# Mutating a nanobody against a lamprey fatty acid-binding protein

The surface covered by the nanobody was a largely hydrophobic patch of helices and adjoining loops, with leucines and phenylalanines at its center and polar residues along its rim. It belonged to the heart-like fatty acid-binding protein of Lethenteron reissneri.

Target sequence: MAVKALNGTWDLQGSENLLPYVQAIGNNFDAFKSVLGPSNKYIQIISIDGEHVTIESTTNIHSTAFTGKLNAENEEVTLDNRKVKSIVSVDGGKLLHVQKWGDAVNTIVREVRDGKLYATYTIGNVVMKRSFQKIR

Starting nanobody: QVQLVESGGGLVQAGGSLRLSCAASGSTGSIEFMGWYRQAPGKERELVAAIIIATGKTYYADSVKGRFTISRDNAKNTVYLQMNSLKPEDTAVYYCAALPNSNSGLYWGQGTQVTVSS

A model of the two together, with the target as the first chain:
């Protein structure tokens, strides 16, 4: 129920610990390119309808989307061209998105508080935090 | 506020070299990243080379790898782009950019023109 608050179009407002996270996920040019584009535009579009979930990430030059059922393993290609195995689930009003590739695990926890989207990205002991403002 | 000033652009023959400089001033103590971007006429601005300030680690686009070298002078908050074996397709306006730790966006210089004649 509370997870439906995540539905919408969200504009990135800020990131904490961005560069350590970028280094941890790939530490390569594609990772930097995907995050440090010329306009710094980054839009998240989230649609949760029953067990069906879509999470689209859009920059000024590139878009990708996760589409799948909750609690089912899906293949996903990220903005920085990682090919990952993904599971998306709901826990207490939070949307959990786990990505795995090789021996690496990236966990993304999304929640809405006071009308703003907060996303926490964890890989190993590196944590990046992002905040978003709703557009529509 | 961070201000970035590029210098070193110009006209050069194919196969030649240029060295670009980008001096950062203002509130520079939290800069995590500096990079060089370029924009050719009719094309989108693209990242060419990047350096992580804390570690000095560098990254390059495939189109310039082996020909361009990004470096920095820690004492002066200045980064350089050494451009060797220049080709006509390297012709562009080159922009310096910086990412402050406390800011959500890139700061940009005014750009410097590089023209490589055949």
């Amino acid at each position: 129920m509370a997870v439906k608050a995540l539905n919408g179009t969200w504009d990135l407002q800020g990131s904490e610990n961005l560069l350590p996270y970028v280094q941890a996920i790939g530490n390569n040019f594609d990772a930097f390119k995907s995050v440090l584009g010329p306009s710094n535009k980054y839009i998240q579009i989230i649609s949760i309808d029953g067990e069906h979930v879509t999470i689209e990430s859009t920059t000024n030059i590139h878009s990708t989307a996760f589409t799948g059922k909750l609690n089912a393993e899906n293949e996903e290609v990220t903005l920085d061209n990682r090919k990952v195995k993904s599971i998306v689930s709901v826990d207490g009003g939070k949307l959990l998105h786990v990505q795995k590739w090789g021996d690496a695990v990236n966990t993304i926890v999304r929640e809405v508080r006071d009308g703003k989207l907060y996303a926490t990205y964890t890989i190993g002991n590196v944590v990046m935090k992002r905040s978003f403002q709703k557009i529509r | 506020q961070v201000q970035l000033v590029e210098s070193g652009g110009g006209l050069v023959q194919a196969g030649g070299s240029l060295r670009l400089s980008c001096a950062a001033s203002g509130s520079t103590g939290s800069i995590e990243f500096m990079g060089w971007y370029r924009q050719a006429p009719g094309k989108e601005r693209e990242l060419v080379a990047a350096i992580i300030i804390a570690t000095g680690k560098t990254y390059y686009a495939d189109s310039v790898k082996g020909r361009f070298t990004i470096s920095r002078d820690n004492a002066k908050n200045t980064v350089y782009l050494q451009m060797n074996s220049l080709k006509p397709e390297d012709t562009a306006v080159y922009y310096c950019a910086a990412l402050p730790n406390s800011n959500s966006g890139l700061y940009w210089g005014q750009g410097t023109q590089v023209t490589v004649s055949s």

All structures were predicted, and every outcome came from comparing modelled interfaces, with nothing measured. Residues are numbered sequentially along each chain, without an antibody scheme, and all mutations are in the binder.

At the start, binder Glu32, Phe33, Ile52 and Leu99 gathered around target Leu19, while binder Phe33, Leu47, Ile52 and Tyr59 covered target Phe32. The framework also reached target Phe29, Leu36, Pro38 and Ile61. Each round was built on the best design so far, called the template.

1. F33N+I52E+Y59S scored below the starting design. Binder Phe33 (CDR1) and Ile52 (CDR2) had covered target Leu19 and Phe32, and binder Tyr59 (CDR2) had hydrogen-bonded to target Asn27. The variant could not be placed reliably, perhaps because its polar side chains suited the greasy patch poorly.

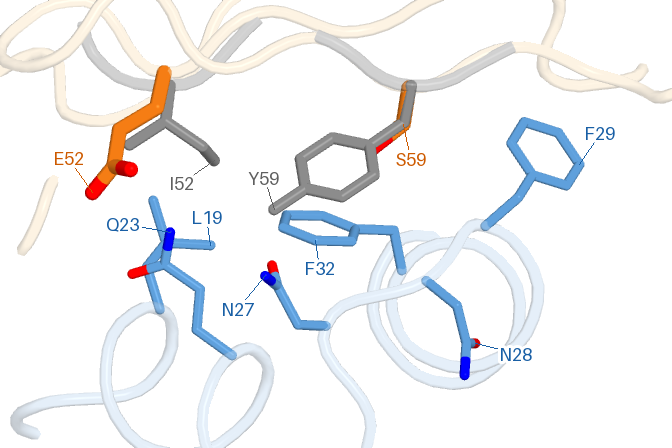
Y59S and I52E overlaid on the earlier pose near target Leu19, Asn27 and Phe32, with old side chains gray, new ones orange and target residues blue. Only one of the repeated predictions is pictured each time, with dashes for its possible hydrogen bonds; the text follows the consensus of the predictions, so the two can differ.

2. G105R+L106I, in CDR3, was computed to be unfavorable. Binder Gly105 had grazed target Asn40, and binder Leu106 had rested on target Leu36. No dependable pose emerged, so the cost could have come from arginine's bulk, isoleucine's branching or both.

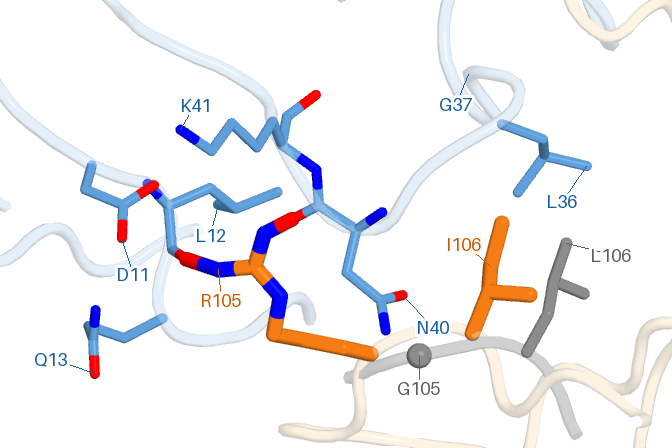
L106I and G105R with target Leu36, Gly37 and Asn40.

3. With I52V+K57S+S102G, predicted affinity increased, and the variant became the template. Binder Val52 kept target Leu19 and Phe32 and added Gln23, while binder position 57 stayed marginal. Where Ser102 had made no lasting contact, binder Gly102 formed a main-chain hydrogen bond with target Ser15, as did binder Asn103. Binder Asn101 bonded to the backbone of target Asn17, and binder Ser104 met target Leu12. Glycine may have let CDR3 settle against this edge, though its effect was not isolated.

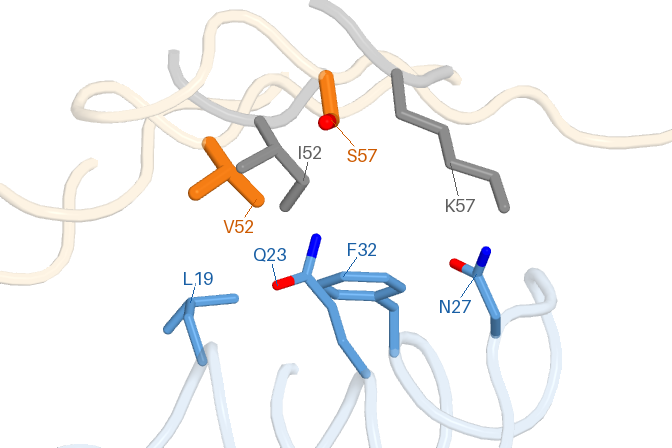
I52V and K57S with target Leu19, Gln23, Asn27 and Phe32.

4. F33Y+Y59N was favored by the calculation and carried forward. Binder Tyr33 held target Leu19 and Leu36, as phenylalanine had, and also reached Phe32. Binder Asn59 gave up tyrosine's hydrogen bonds to target Gln23 and Asn27 for one to the backbone of Phe29, lying against Asn28, Phe29 and Phe32. Binder Tyr37 gained target Pro38 and binder Ala50 gained target Phe32, suggesting a closer fit, although binder Asn103 lost its main-chain bond.

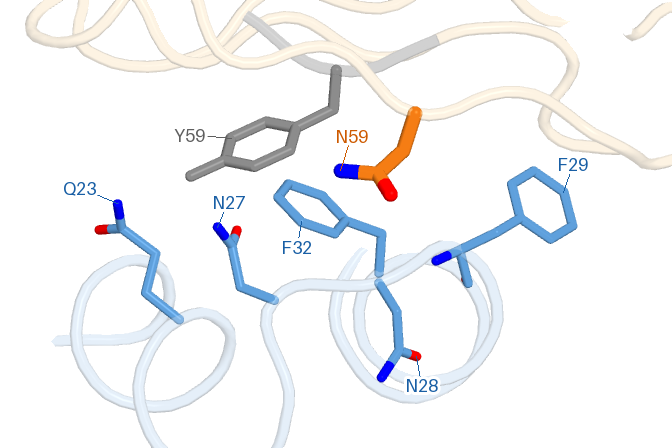
Y59N with target Asn27, Asn28, Phe29 and Phe32.

5. Predicted binding was stronger with N103G+S104G, and both mutations were kept. Binder Ser104 had leaned on target Ser15, whereas the glycines only skimmed target Ser15 and Leu18. The new packing appeared elsewhere, between binder Leu99 and target Leu36, possibly because a suppler CDR3 seated better.

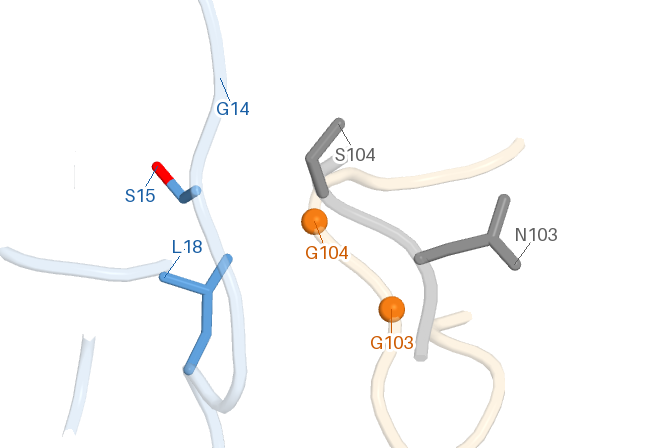
S104G and N103G with target Gly14, Ser15 and Leu18.

6. E32V+N59S scored far below the template. Binder Glu32 had lain against target Leu19, and binder Asn59 had bonded to the backbone of target Phe29. Serine may have been too short to do the same, but without a reliable pose this remained a guess.

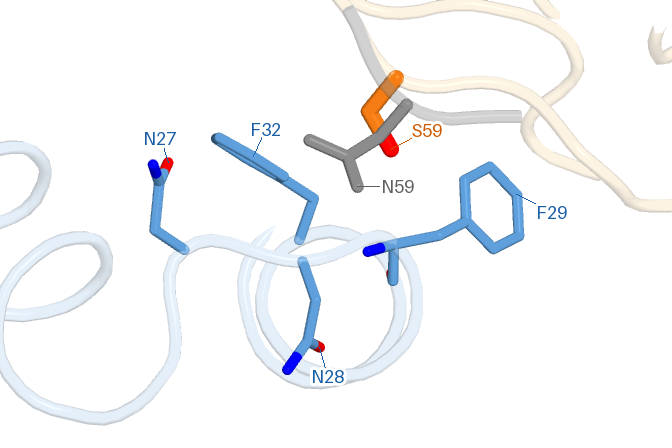
N59S with target Asn27, Asn28, Phe29 and Phe32.

7. A54G+N101R was computed to be favorable and became the template. Neither position contacted the target consistently, before or after. However, binder Gly102 and Gly103 gained main-chain hydrogen bonds to target Asn17, and Gly103 another to target Leu18. The benefit was probably indirect, through loop shape.

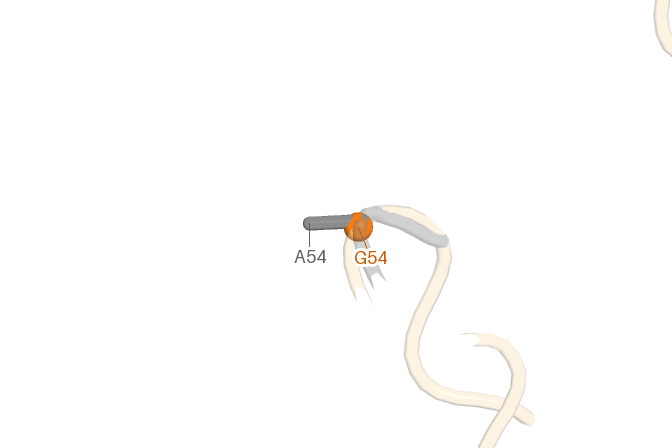
A54G, with no target residue near enough to be drawn.

8. Predicted affinity decreased sharply with G102Y+G103H+G104N. The main-chain bonds to target Asn17 and Leu18 vanished, and binder Leu99 left target Leu19. Binder Asn104 found the backbone of target Gln13, but binder Tyr102 and His103 made little or no contact. The loop may have needed conformations that glycine adopts most easily.

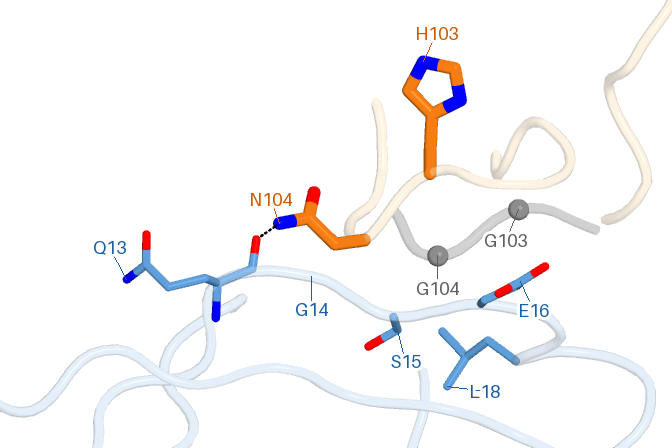
G104N and G103H with target Gln13, Gly14, Ser15 and Leu18.

9. Y33L+L106R was strongly disfavored by the calculation. Binder Leu33 kept target Phe32 and Leu36 but, lacking the ring, no longer reached Leu19. Binder Arg106 stayed on target Leu36 and bonded to the backbones of Val35 and Gly37. These bonds apparently did not offset the losses, which included binder Tyr37 on target Pro38 and binder Glu44 on target Asn60 and Ile61.

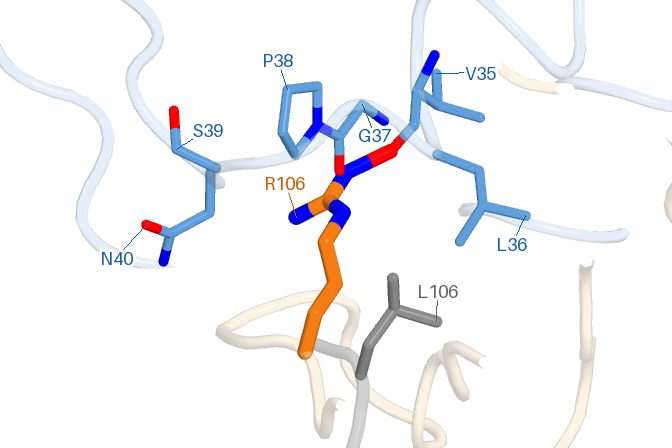
L106R with target Val35, Leu36, Gly37 and Pro38.

10. For S57A+L99T, predicted binding was much weaker, and the pose was uncertain. Binder Ser57 had only brushed target Asn27, whereas binder Leu99 had covered target Leu18 and Leu19. The smaller, more polar threonine was therefore the likelier cause.

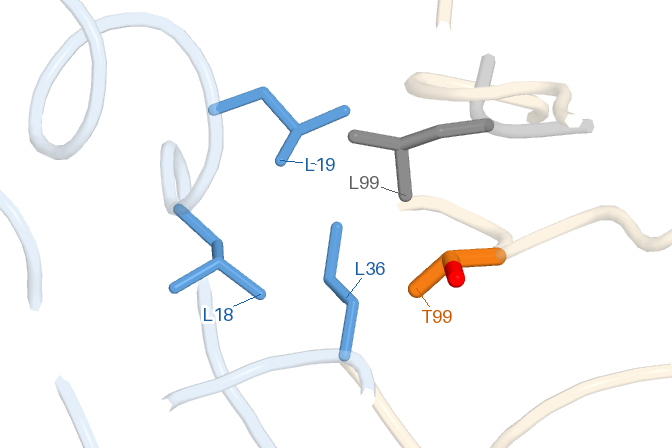
L99T with target Leu18, Leu19 and Leu36.

11. A50P+L106G was computed to be highly unfavorable. Binder Pro50 added target Phe29 to alanine's contact with Phe32, but binder Gly106 scarcely reached target Leu36. Although binder Tyr33 and Val52 gained contacts, the framework losses of round 9 recurred. Both rounds removed Leu106, which may have helped to seat that side of the nanobody.

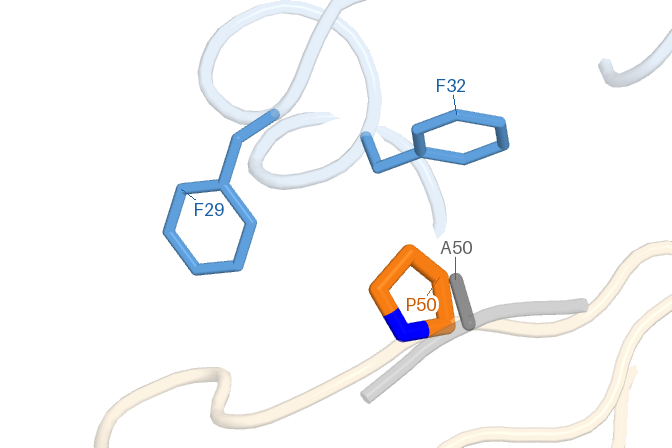
A50P with target Phe29 and Phe32.

12. Y33F+G104S, which restored two starting residues, scored far below the template. Binder Ser104 settled on target Gly14 and Ser15, while binder Gly102 and Gly103 lost their bonds to target Asn17. Neither binder Phe33 nor Leu99 held target Leu19. Even a small side chain at 104 may have displaced the loop, though the missing tyrosine hydroxyl could also have mattered.

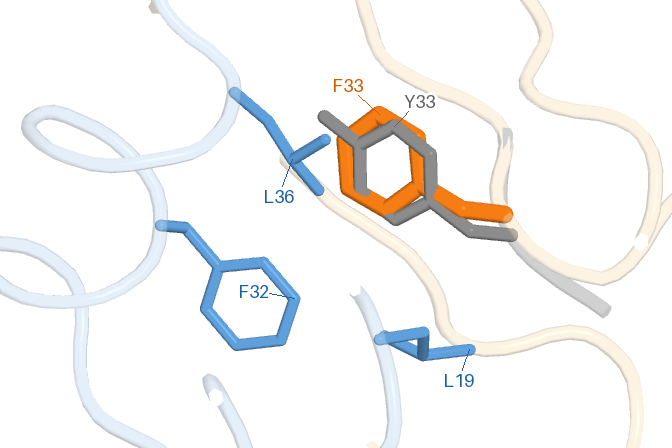
Y33F with target Leu19, Phe32 and Leu36.

13. The calculation heavily disfavored L99I+G102T+L106F and gave no trustworthy pose. The binder's two leucines had fitted target Leu18, Leu19 and Leu36, and its Gly102 had bonded to target Asn17. Altered hydrophobic shapes or a stiffer backbone could each have been responsible.

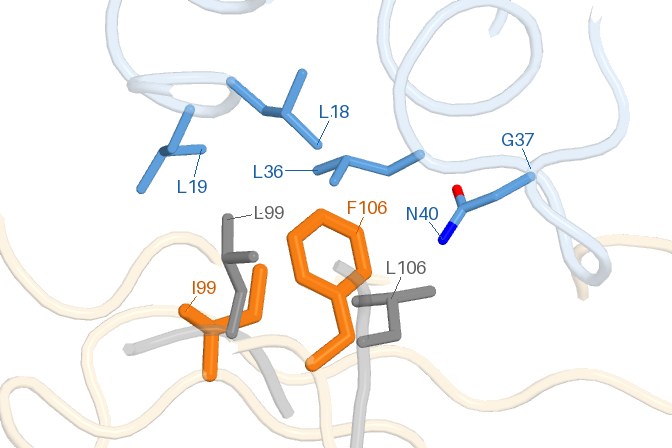
L99I and L106F overlaid on the earlier pose, with target Leu18, Leu19 and Leu36.

14. N59Y+G104Y brought a large decrease in predicted affinity. Binder Tyr59 bonded to target Asn27 in place of the Phe29 backbone, and binder Tyr104 spread over target Gln13, Gly14 and Ser15. Binder Tyr33 and Leu99 lost target Leu19, and binder Ala50 lost target Phe32. Contact at the rim seemed to come at the center's expense.

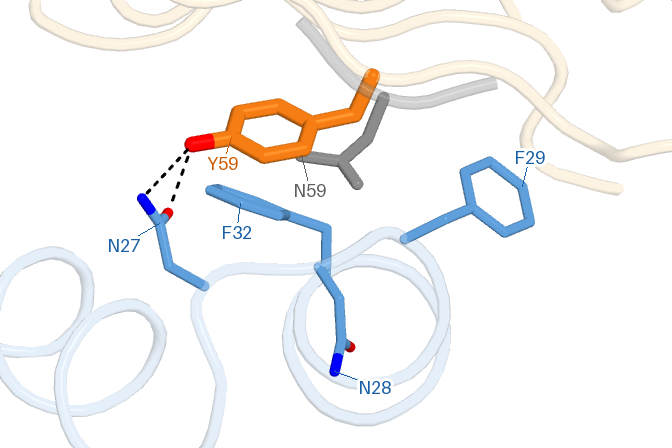
N59Y with target Asn27, Asn28, Phe29 and Phe32.

15. With Y33F+G104N, predicted binding was far weaker. Binder Asn104 bonded to the backbone of target Gln13, but binder positions 33 and 99 again lost target Leu19. Bonds from binder Gly102 to target Asn17 and binder Glu44 to target Asn60 also disappeared. As in rounds 8, 12 and 14, replacing Gly104 coincided with Leu99 slipping, which suggested a shared cause.

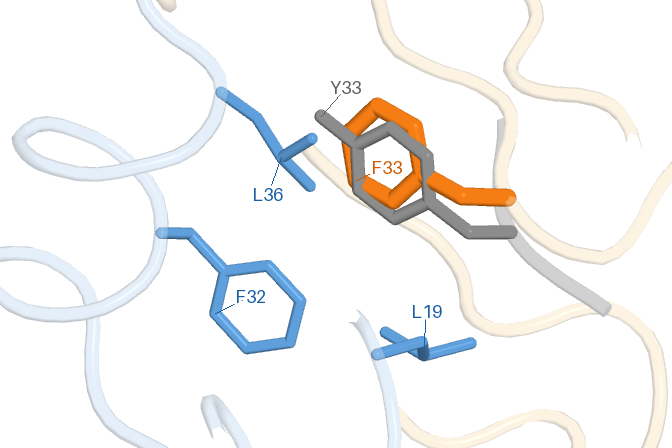
Y33F beside target Leu19, Phe32 and Leu36.

16. E32L+L99A was computed to be very unfavorable, and the complex could not be modelled with confidence. Both original binder residues had touched target Leu19. Alanine probably left a gap that extra hydrophobicity at binder position 32 could not make up for.

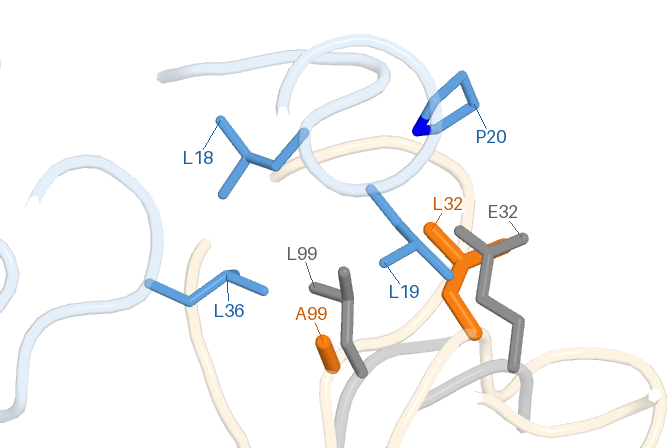
E32L and L99A overlaid on the earlier pose, with target Leu18, Leu19, Pro20 and Leu36.

17. Y33D+L106F scored far below the template, with no reliable placement. Binder Tyr33 had spanned target Leu19, Phe32 and Leu36, sharing the last with binder Leu106. Burying a charged aspartate there was probably costly, although the bulkier Phe106 may have contributed.

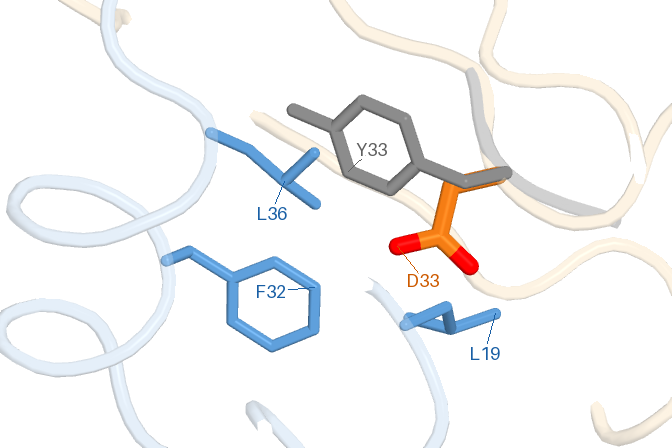
Y33D overlaid on the earlier pose, with target Leu19, Phe32 and Leu36.

18. Predicted affinity decreased greatly with V52M+L106S. Binder Val52 had sat against target Leu19 and Phe32, and binder Leu106 against target Leu36. The new pose was too uncertain to interpret, but methionine may have crowded one site while serine underfilled the other.

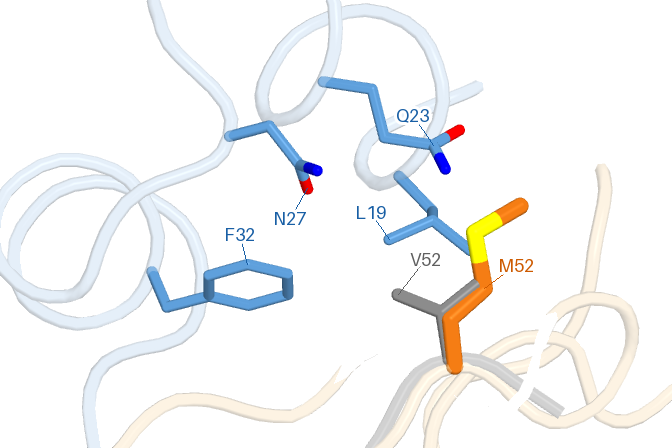
V52M overlaid on the earlier pose, with target Leu19, Gln23, Asn27 and Phe32.

The best design was the template from round 7, carrying F33Y+I52V+A54G+K57S+Y59N+N101R+S102G+N103G+S104G. It scored far above the start, and its interface was predicted with confidence.

Final nanobody: QVQLVESGGGLVQAGGSLRLSCAASGSTGSIEYMGWYRQAPGKERELVAAIVIGTGSTNYADSVKGRFTISRDNAKNTVYLQMNSLKPEDTAVYYCAALPRGGGGLYWGQGTQVTVSS

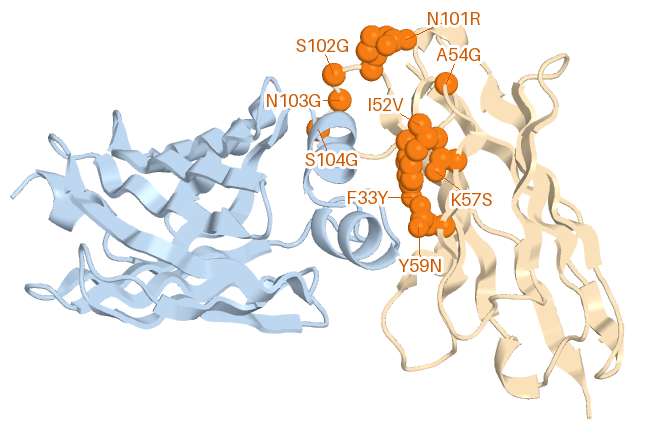
The whole final complex, with the target pale blue, the binder pale orange and side chains that differ from the start as orange spheres.

Against this target, the predictions favored close hydrophobic cover of its Leu19, Phe32 and Leu36. The binder supplied this with tyrosine at 33, a compact valine at 52 and leucines at 99 and 106, supported by Glu32 and Ala50. Its Asn59 bonded to the backbone of target Phe29, and framework Tyr37, Glu44, Arg45, Leu47, Ala61 and Trp108 extended the interface over target Phe29, Pro38, Asn60 and Ile61. Glycines were favored at binder positions 102 to 104, where the main chain paired with target Asn17 and Leu18.

The predictions disfavored variants that put side chains back on those glycines, removed the ring at 33, or replaced Glu32, Asn59, Leu99 or Leu106, even when new contacts formed at the rim. Because mutations always came in groups, each of these preferences for a single position remains an inference.